The target is a YcfA family protein from Cyanophyceae: MGKLSKLVKYLLSRPPEARFEEISYVLEAFGYQETRVRGSHHAFENEQGEVIIIPKKGGKKVKRTYIEETIRLLDLENWQDEN

The starting binder is a nanobody: QVQLVETGGGLVQPGGSLRLSCTASGFTFSDSGMNWVRQAPGKGLEWLSGISFLGVRAHYADSVKGRFTISRDNAKNTLYLQMNSLQPDDTAVYFCAKSKYRSARRARRNLGDLYWGQGTQVTVSS

Backbone model:
Amino acid sequence: MGKLSKLVKYLLSRPPEARFEEISYVLEAFGYQETRVRGSHHAFENEQGEVIIIPKKGGKKVKRTYIEETIRLLDLENWQDEN
Amino acid sequence: QVQLVETGGGLVQPGGSLRLSCTASGFTFSDSGMNWVRQAPGKGLEWLSGISFLGVRAHYADSVKGRFTISRDNAKNTLYLQMNSLQPDDTAVYFCAKSKYRSARRARRNLGDLYWGQGTQVTVSS
Repeated sequence: MGKLSKLVKYLLSRPPEARFEEISYVLEAFGYQETRVRGSHHAFENEQGEVIIIPKKGGKKVKRTYIEETIRLLDLENWQDEN
Repeated sequence: QVQLVETGGGLVQPGGSLRLSCTASGFTFSDSGMNWVRQAPGKGLEWLSGISFLGVRAHYADSVKGRFTISRDNAKNTLYLQMNSLQPDDTAVYFCAKSKYRSARRARRNLGDLYWGQGTQVTVSS
């Protein structure tokens, strides 16, 4: 099981918090790029101009609410890794 | 040093197909988003397609959507562009381009953030 599949499985468990780097890795794999940062709020945007805002908690963590938004945005429950 | 070598260009009749390959070295291919860009004679650079570092997402310019397919094989450090239904206005030099980011999101208004190969000529003519 590759790193992306392990991270997606982890996020689908809906932990209370995840590391920001874990969220950004998954978002980047799905074609999002961080484009703006204002305070703790990190904006990621894809080629179509769709945006998700990821607030950092304590400069390192992302709360469950935003993990769930990432799951929904990327339709992770229906994604399968093609090893 | 980043090296990108494009192959597979040539002369093809309208309606024909070509498959371009790009072999990469000098960087970790599987950590980079990749792109195809072209330059028609006397014209500026046109971004065509991008693919994220693991190949999960691909995007296309409207001008090539439905006709061109980007893909990658990270085990072979190779990027591909399958081009179908080619027309004379597809005549151009085609470049493989490395993003400095994992996503292949096109840099807004500035393709200069890409590292590129030497290009391969595609000519569509009867």

The site spans the target's helical residues L4, Y25, E28, A29 and F30, the loop residue G31, the strand residues Q33, T35, E45 and N46, and a loop carrying E47 and Q48. The nanobody meets it with CDR2 and CDR3. Numbering runs sequentially along each chain, without an antibody scheme. All structures and binding effects here are computed, not measured. Each mutant is compared with the parent sequence, meaning the best design up to that point.

With S52T in place, predicted binding is stronger than for the starting sequence. In CDR2, serine and threonine both hydrogen-bond to the backbone of target A29, but threonine also rests against that residue. Its extra methyl group probably adds packing without disturbing the hydroxyl. T52 is carried forward.

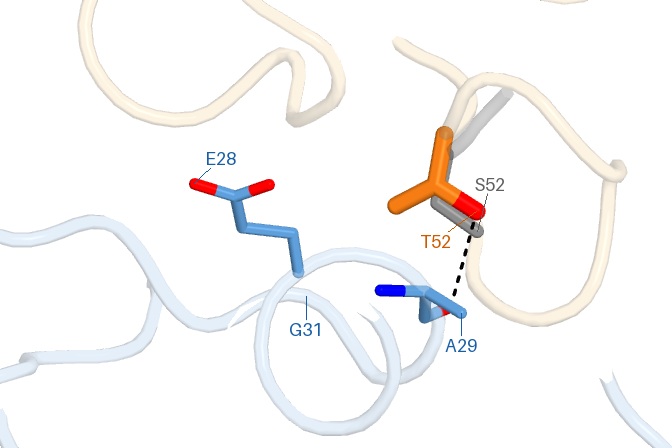
S52T beside target E28, A29 and G31, with the old side chain in gray, the new one in orange and target residues in blue. Only one of the repeated predictions is pictured each time, with dashes for its possible hydrogen bonds; the discussion ignores those that don't recur across predictions.

Should R106L be made, recognition of the target is predicted to improve. This CDR3 arginine forms a salt bridge with target E47 in the starting model, but has no lasting contact once T52 is present. Leucine only grazes E47, so the contacts don't readily explain the gain. L106 joins the parent sequence.

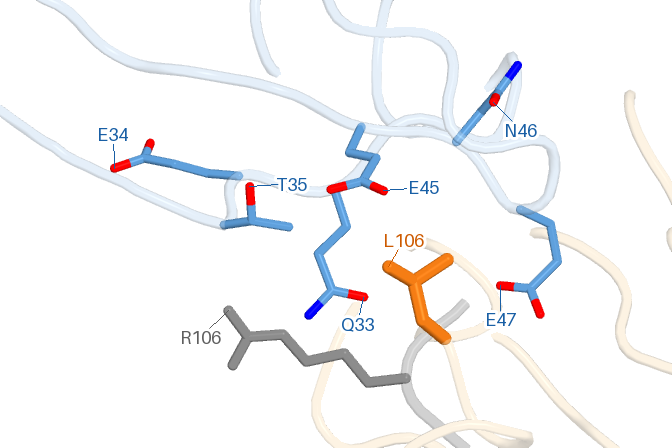
R106L near target Q33, T35, E45, N46 and E47.

The F53L mutant performs far worse than the parent sequence in the predictions. The binder's F53 lies against target Y25, E28 and A29, whereas the leucine version cannot be placed reliably on the target. Leucine is hydrophobic too, but may lack the broad, flat face needed to cover this helix.

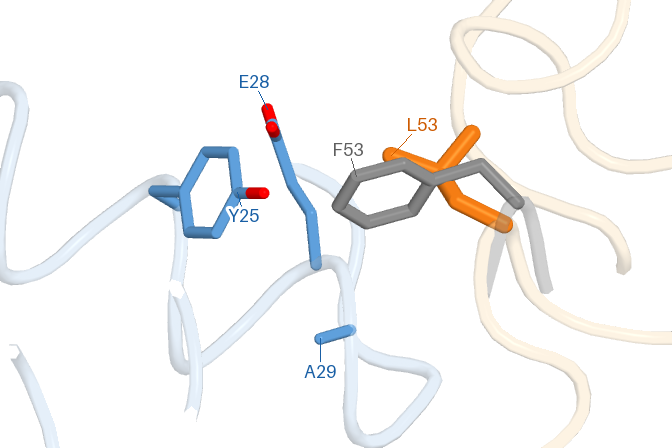
F53L laid onto the parent's pose, with target Y25, E28 and A29.

With F53M, modelled binding is far weaker. Methionine is longer and more flexible than leucine, yet it also yields no trustworthy binding arrangement. Flexibility apparently cannot replace the ring's fit against target Y25, E28 and A29, and F53 stays.

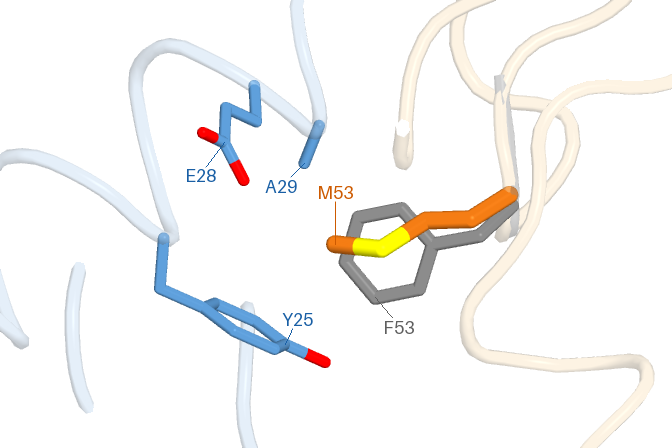
F53M with target Y25, E28 and A29.

Make L106N, and predicted recognition continues essentially unaltered. Asparagine brushes target E47 just as leucine does. Since a polar side chain serves equally well, the earlier gain here is unlikely to come from hydrophobic packing. The parent sequence keeps L106.

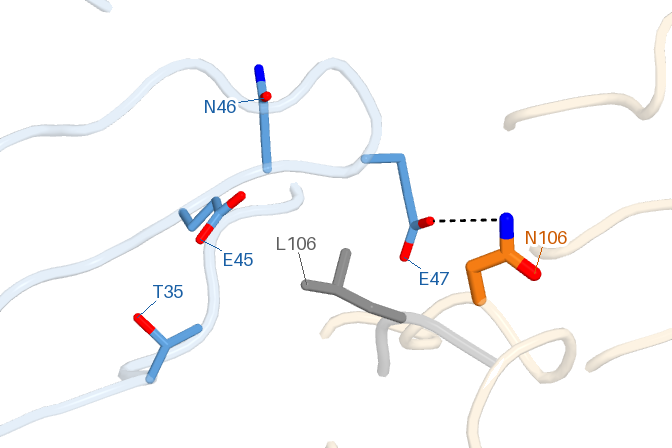
L106N near target T35, E45, N46 and E47.

The L54I mutant is predicted to perform far worse than the parent sequence. Leucine in this CDR2 position touches target L4 and Y25, while isoleucine keeps L4 but trades Y25 for A29. The two are isomers, which points to shape: branching next to the backbone seems to cost a useful fit against the tyrosine.

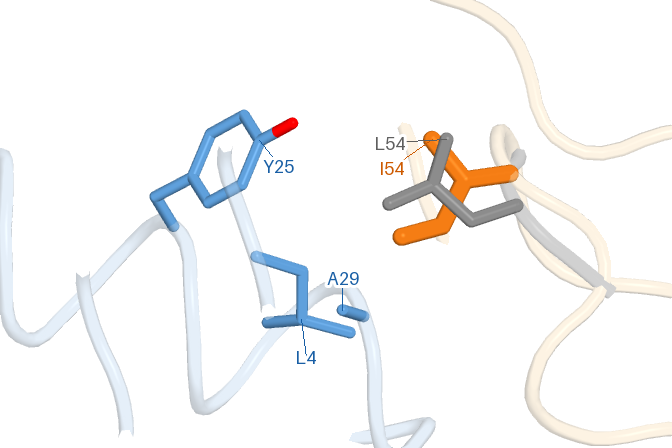
L54I with target L4, Y25 and A29.

With A107H in place, computed binding is about the same as for the parent sequence. Neither alanine nor histidine keeps up any contact with the target from this CDR3 position, which probably explains the tolerance. The mutation is not kept.

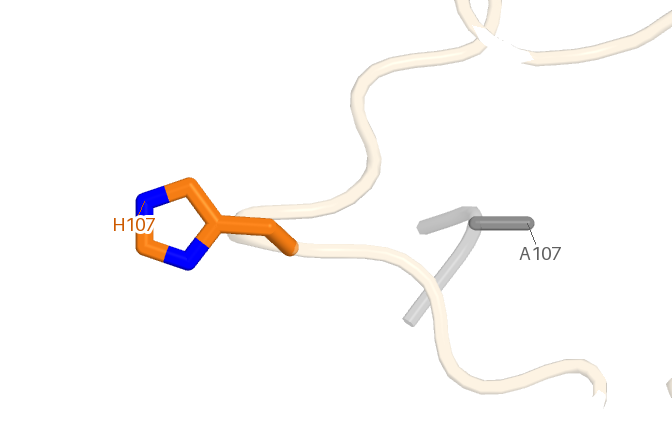
A107H, with the old binder laid onto the new pose and no target residue near enough to draw.

Should T52I be made, recognition is expected to deteriorate sharply. Threonine both touches target A29 and hydrogen-bonds to its backbone, while the isoleucine mutant has no dependable placement. Isoleucine is bulkier and has no hydroxyl, so crowding, loss of the bond or both could be responsible.

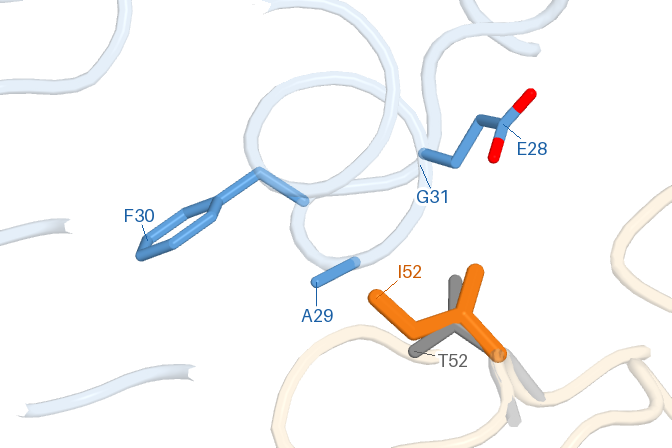
T52I laid onto the parent's pose, with target E28, A29, F30 and G31.

The L106F mutant performs on par with the parent sequence in the calculations. Where leucine skims target E47, phenylalanine settles against target Q33 and T35, and binder R105 gains a hydrogen bond to the backbone of target N46. Extra contacts need not make a better design, and L106 remains.

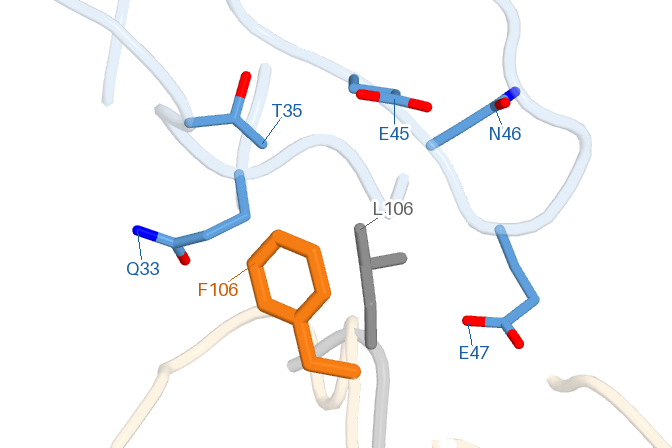
L106F with target Q33, T35, E45, N46 and E47.

With Y101W, predicted binding is weaker than for the parent sequence. Either ring at this CDR3 position leans on target Q33, so the contacts leave the loss unexplained. The larger indole finds no new partner, and tyrosine is retained.

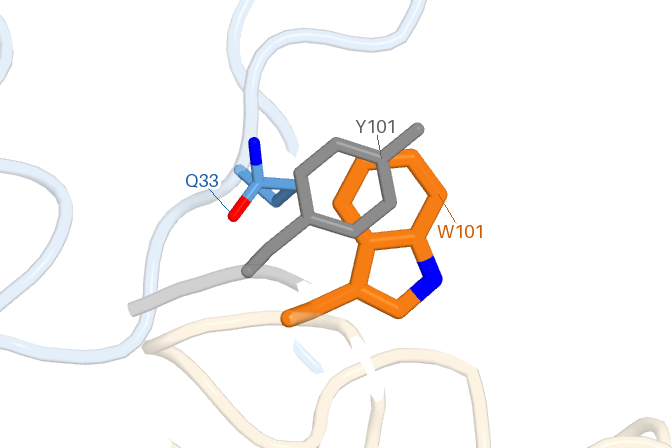
Y101W beside target Q33.

If R108Y is made, modelled recognition stays much the same. The CDR3 arginine lies against target E47, and tyrosine gives up that contact without forming another. This suggests the contact contributes little, despite the opposite charges. The parent sequence is unchanged.

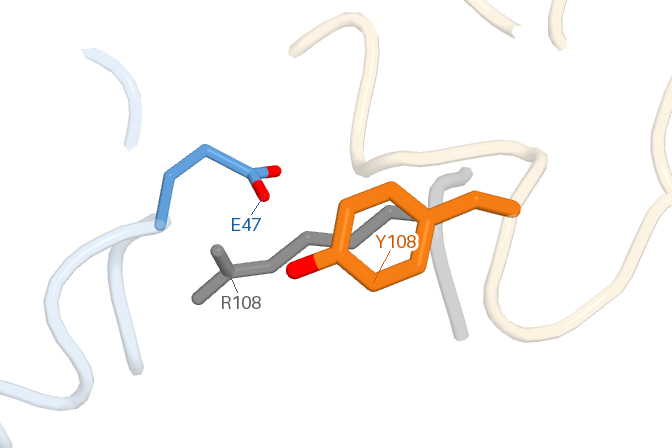
R108Y near target E47.

The S103W mutant is predicted to perform worse than the parent sequence. Like serine, tryptophan hydrogen-bonds to target Q33, and it adds packing against target E28 and Q33. Other binder residues shift too: R57 meets target G31, R108 forms a salt bridge with target E45, and L106 picks up target Q33 as R105 loses it. Fitting so large a ring into CDR3 may cost more than the new contacts return.

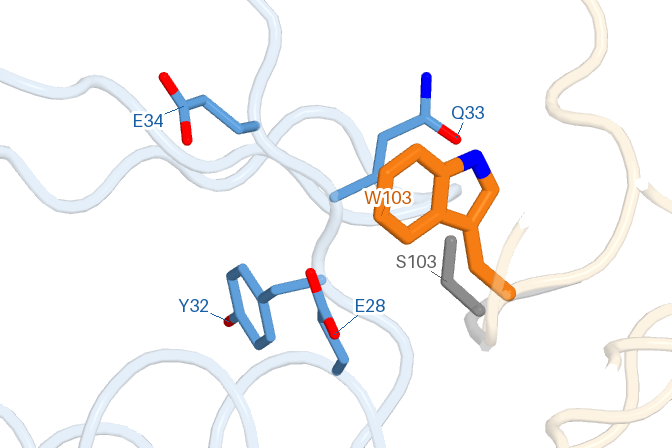
S103W with target E28, Y32, Q33 and E34.

With R109Q in place, expected binding is about level with the parent sequence. The CDR3 arginine's glancing contact with target E47 disappears, while binder R105 gains a hydrogen bond to the backbone of target N46. The charge at 109 looks dispensable in this background, but removing it brings no benefit, so R109 stays.

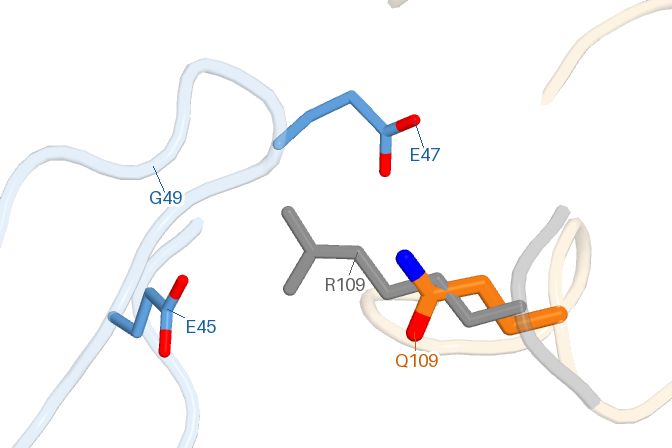
R109Q near target E45, E47 and G49.

Should H59K be made, predicted recognition deteriorates. The CDR2 histidine sits against target E47 and hydrogen-bonds to target Q48. Lysine keeps the E47 contact and adds a salt bridge there, but loses the bond to Q48. A flexible ion pair competing with water may be a poor exchange for the compact ring and its hydrogen bond.

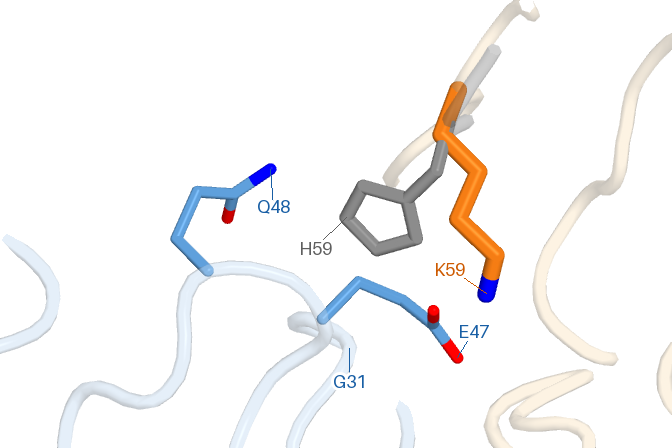
H59K with target G31, E47 and Q48.

The F53I mutant fares far worse than the parent sequence in the predictions. No credible complex emerges once the ring against target Y25, E28 and A29 is gone. As with leucine and methionine, hydrophobicity alone appears insufficient.

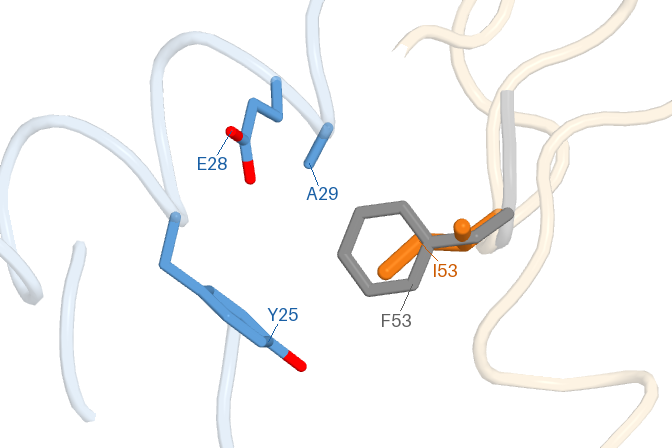
F53I laid onto the parent's pose, with target Y25, E28 and A29.

With F53Y, computed binding is again far weaker, and the binder's placement is uncertain. Tyrosine keeps the ring and adds only a hydroxyl, so being aromatic is not enough either. Together, the substitutions suggest that target Y25, E28 and A29 form a close-fitting seat for phenylalanine, with no room or no partner for an added polar group.

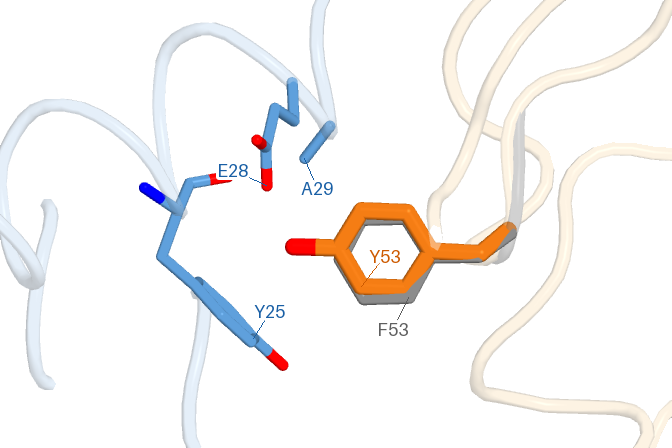
F53Y laid onto the parent's pose, with target Y25, E28 and A29.

Make R105F, and recognition is predicted to improve. In the parent sequence this CDR3 arginine rests only on target Q33, whereas phenylalanine spreads across target Q33, T35, E45, N46 and E47. These residues are polar, but their carbon atoms and backbone can offer a surface for a flat ring. Elsewhere, binder V56 reaches target W79, binder S103 meets target E28 and binder R109 forms a salt bridge with target E47, while binder F53 loses touch with E28. The gain plausibly reflects both the ring and these adjustments, and F105 is kept.

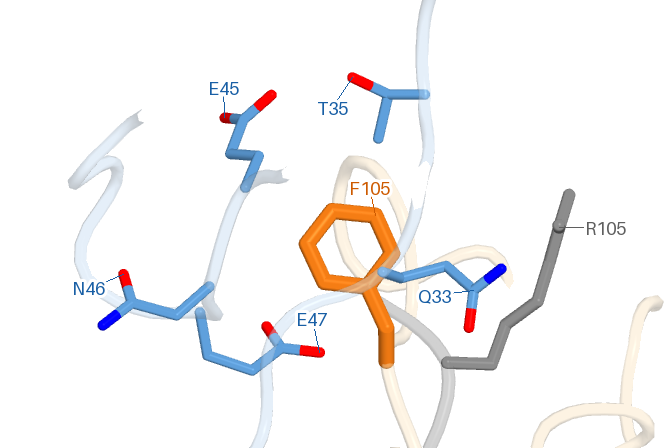
R105F with target Q33, T35, E45, N46 and E47.

The best design overall combines S52T, R106L and R105F, has a confidently modelled interface and is predicted to be far better than the start: QVQLVETGGGLVQPGGSLRLSCTASGFTFSDSGMNWVRQAPGKGLEWLSGITFLGVRAHYADSVKGRFTISRDNAKNTLYLQMNSLQPDDTAVYFCAKSKYRSAFLARRNLGDLYWGQGTQVTVSS

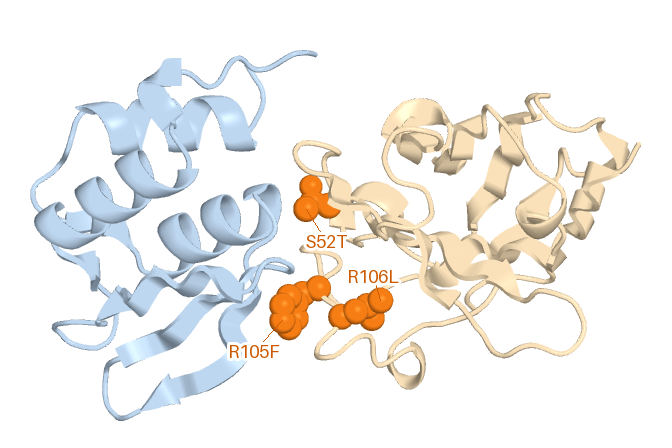
The whole final complex, with the target in pale blue, the binder in pale orange and the side chains that differ from the start as orange spheres.

For this target, the predictions favor a precisely shaped CDR2 against the helical patch. That means a small hydroxyl-bearing residue at binder position 52, preferably threonine, to bond with the backbone of target A29. It also means phenylalanine at 53 against target Y25 and A29, and leucine at 54 against target L4 and Y25. Histidine at 59 is preferred to lysine, even beside target E47. Binder V56 and R57 cover target F30, and binder R102 pairs with target E28, though no mutant tests those positions.

In CDR3, the predictions favor tyrosine at 101 and a small serine at 103 beside target Q33, with phenylalanine at 105 across the strands. Binder position 106 does about equally well with leucine, asparagine or phenylalanine, and 107 to 109 tolerate the changes tried. The things to avoid are seemingly conservative swaps at 53 and 54, isoleucine at 52, tryptophan at 101 or 103, and the assumption that an extra contact or salt bridge must help.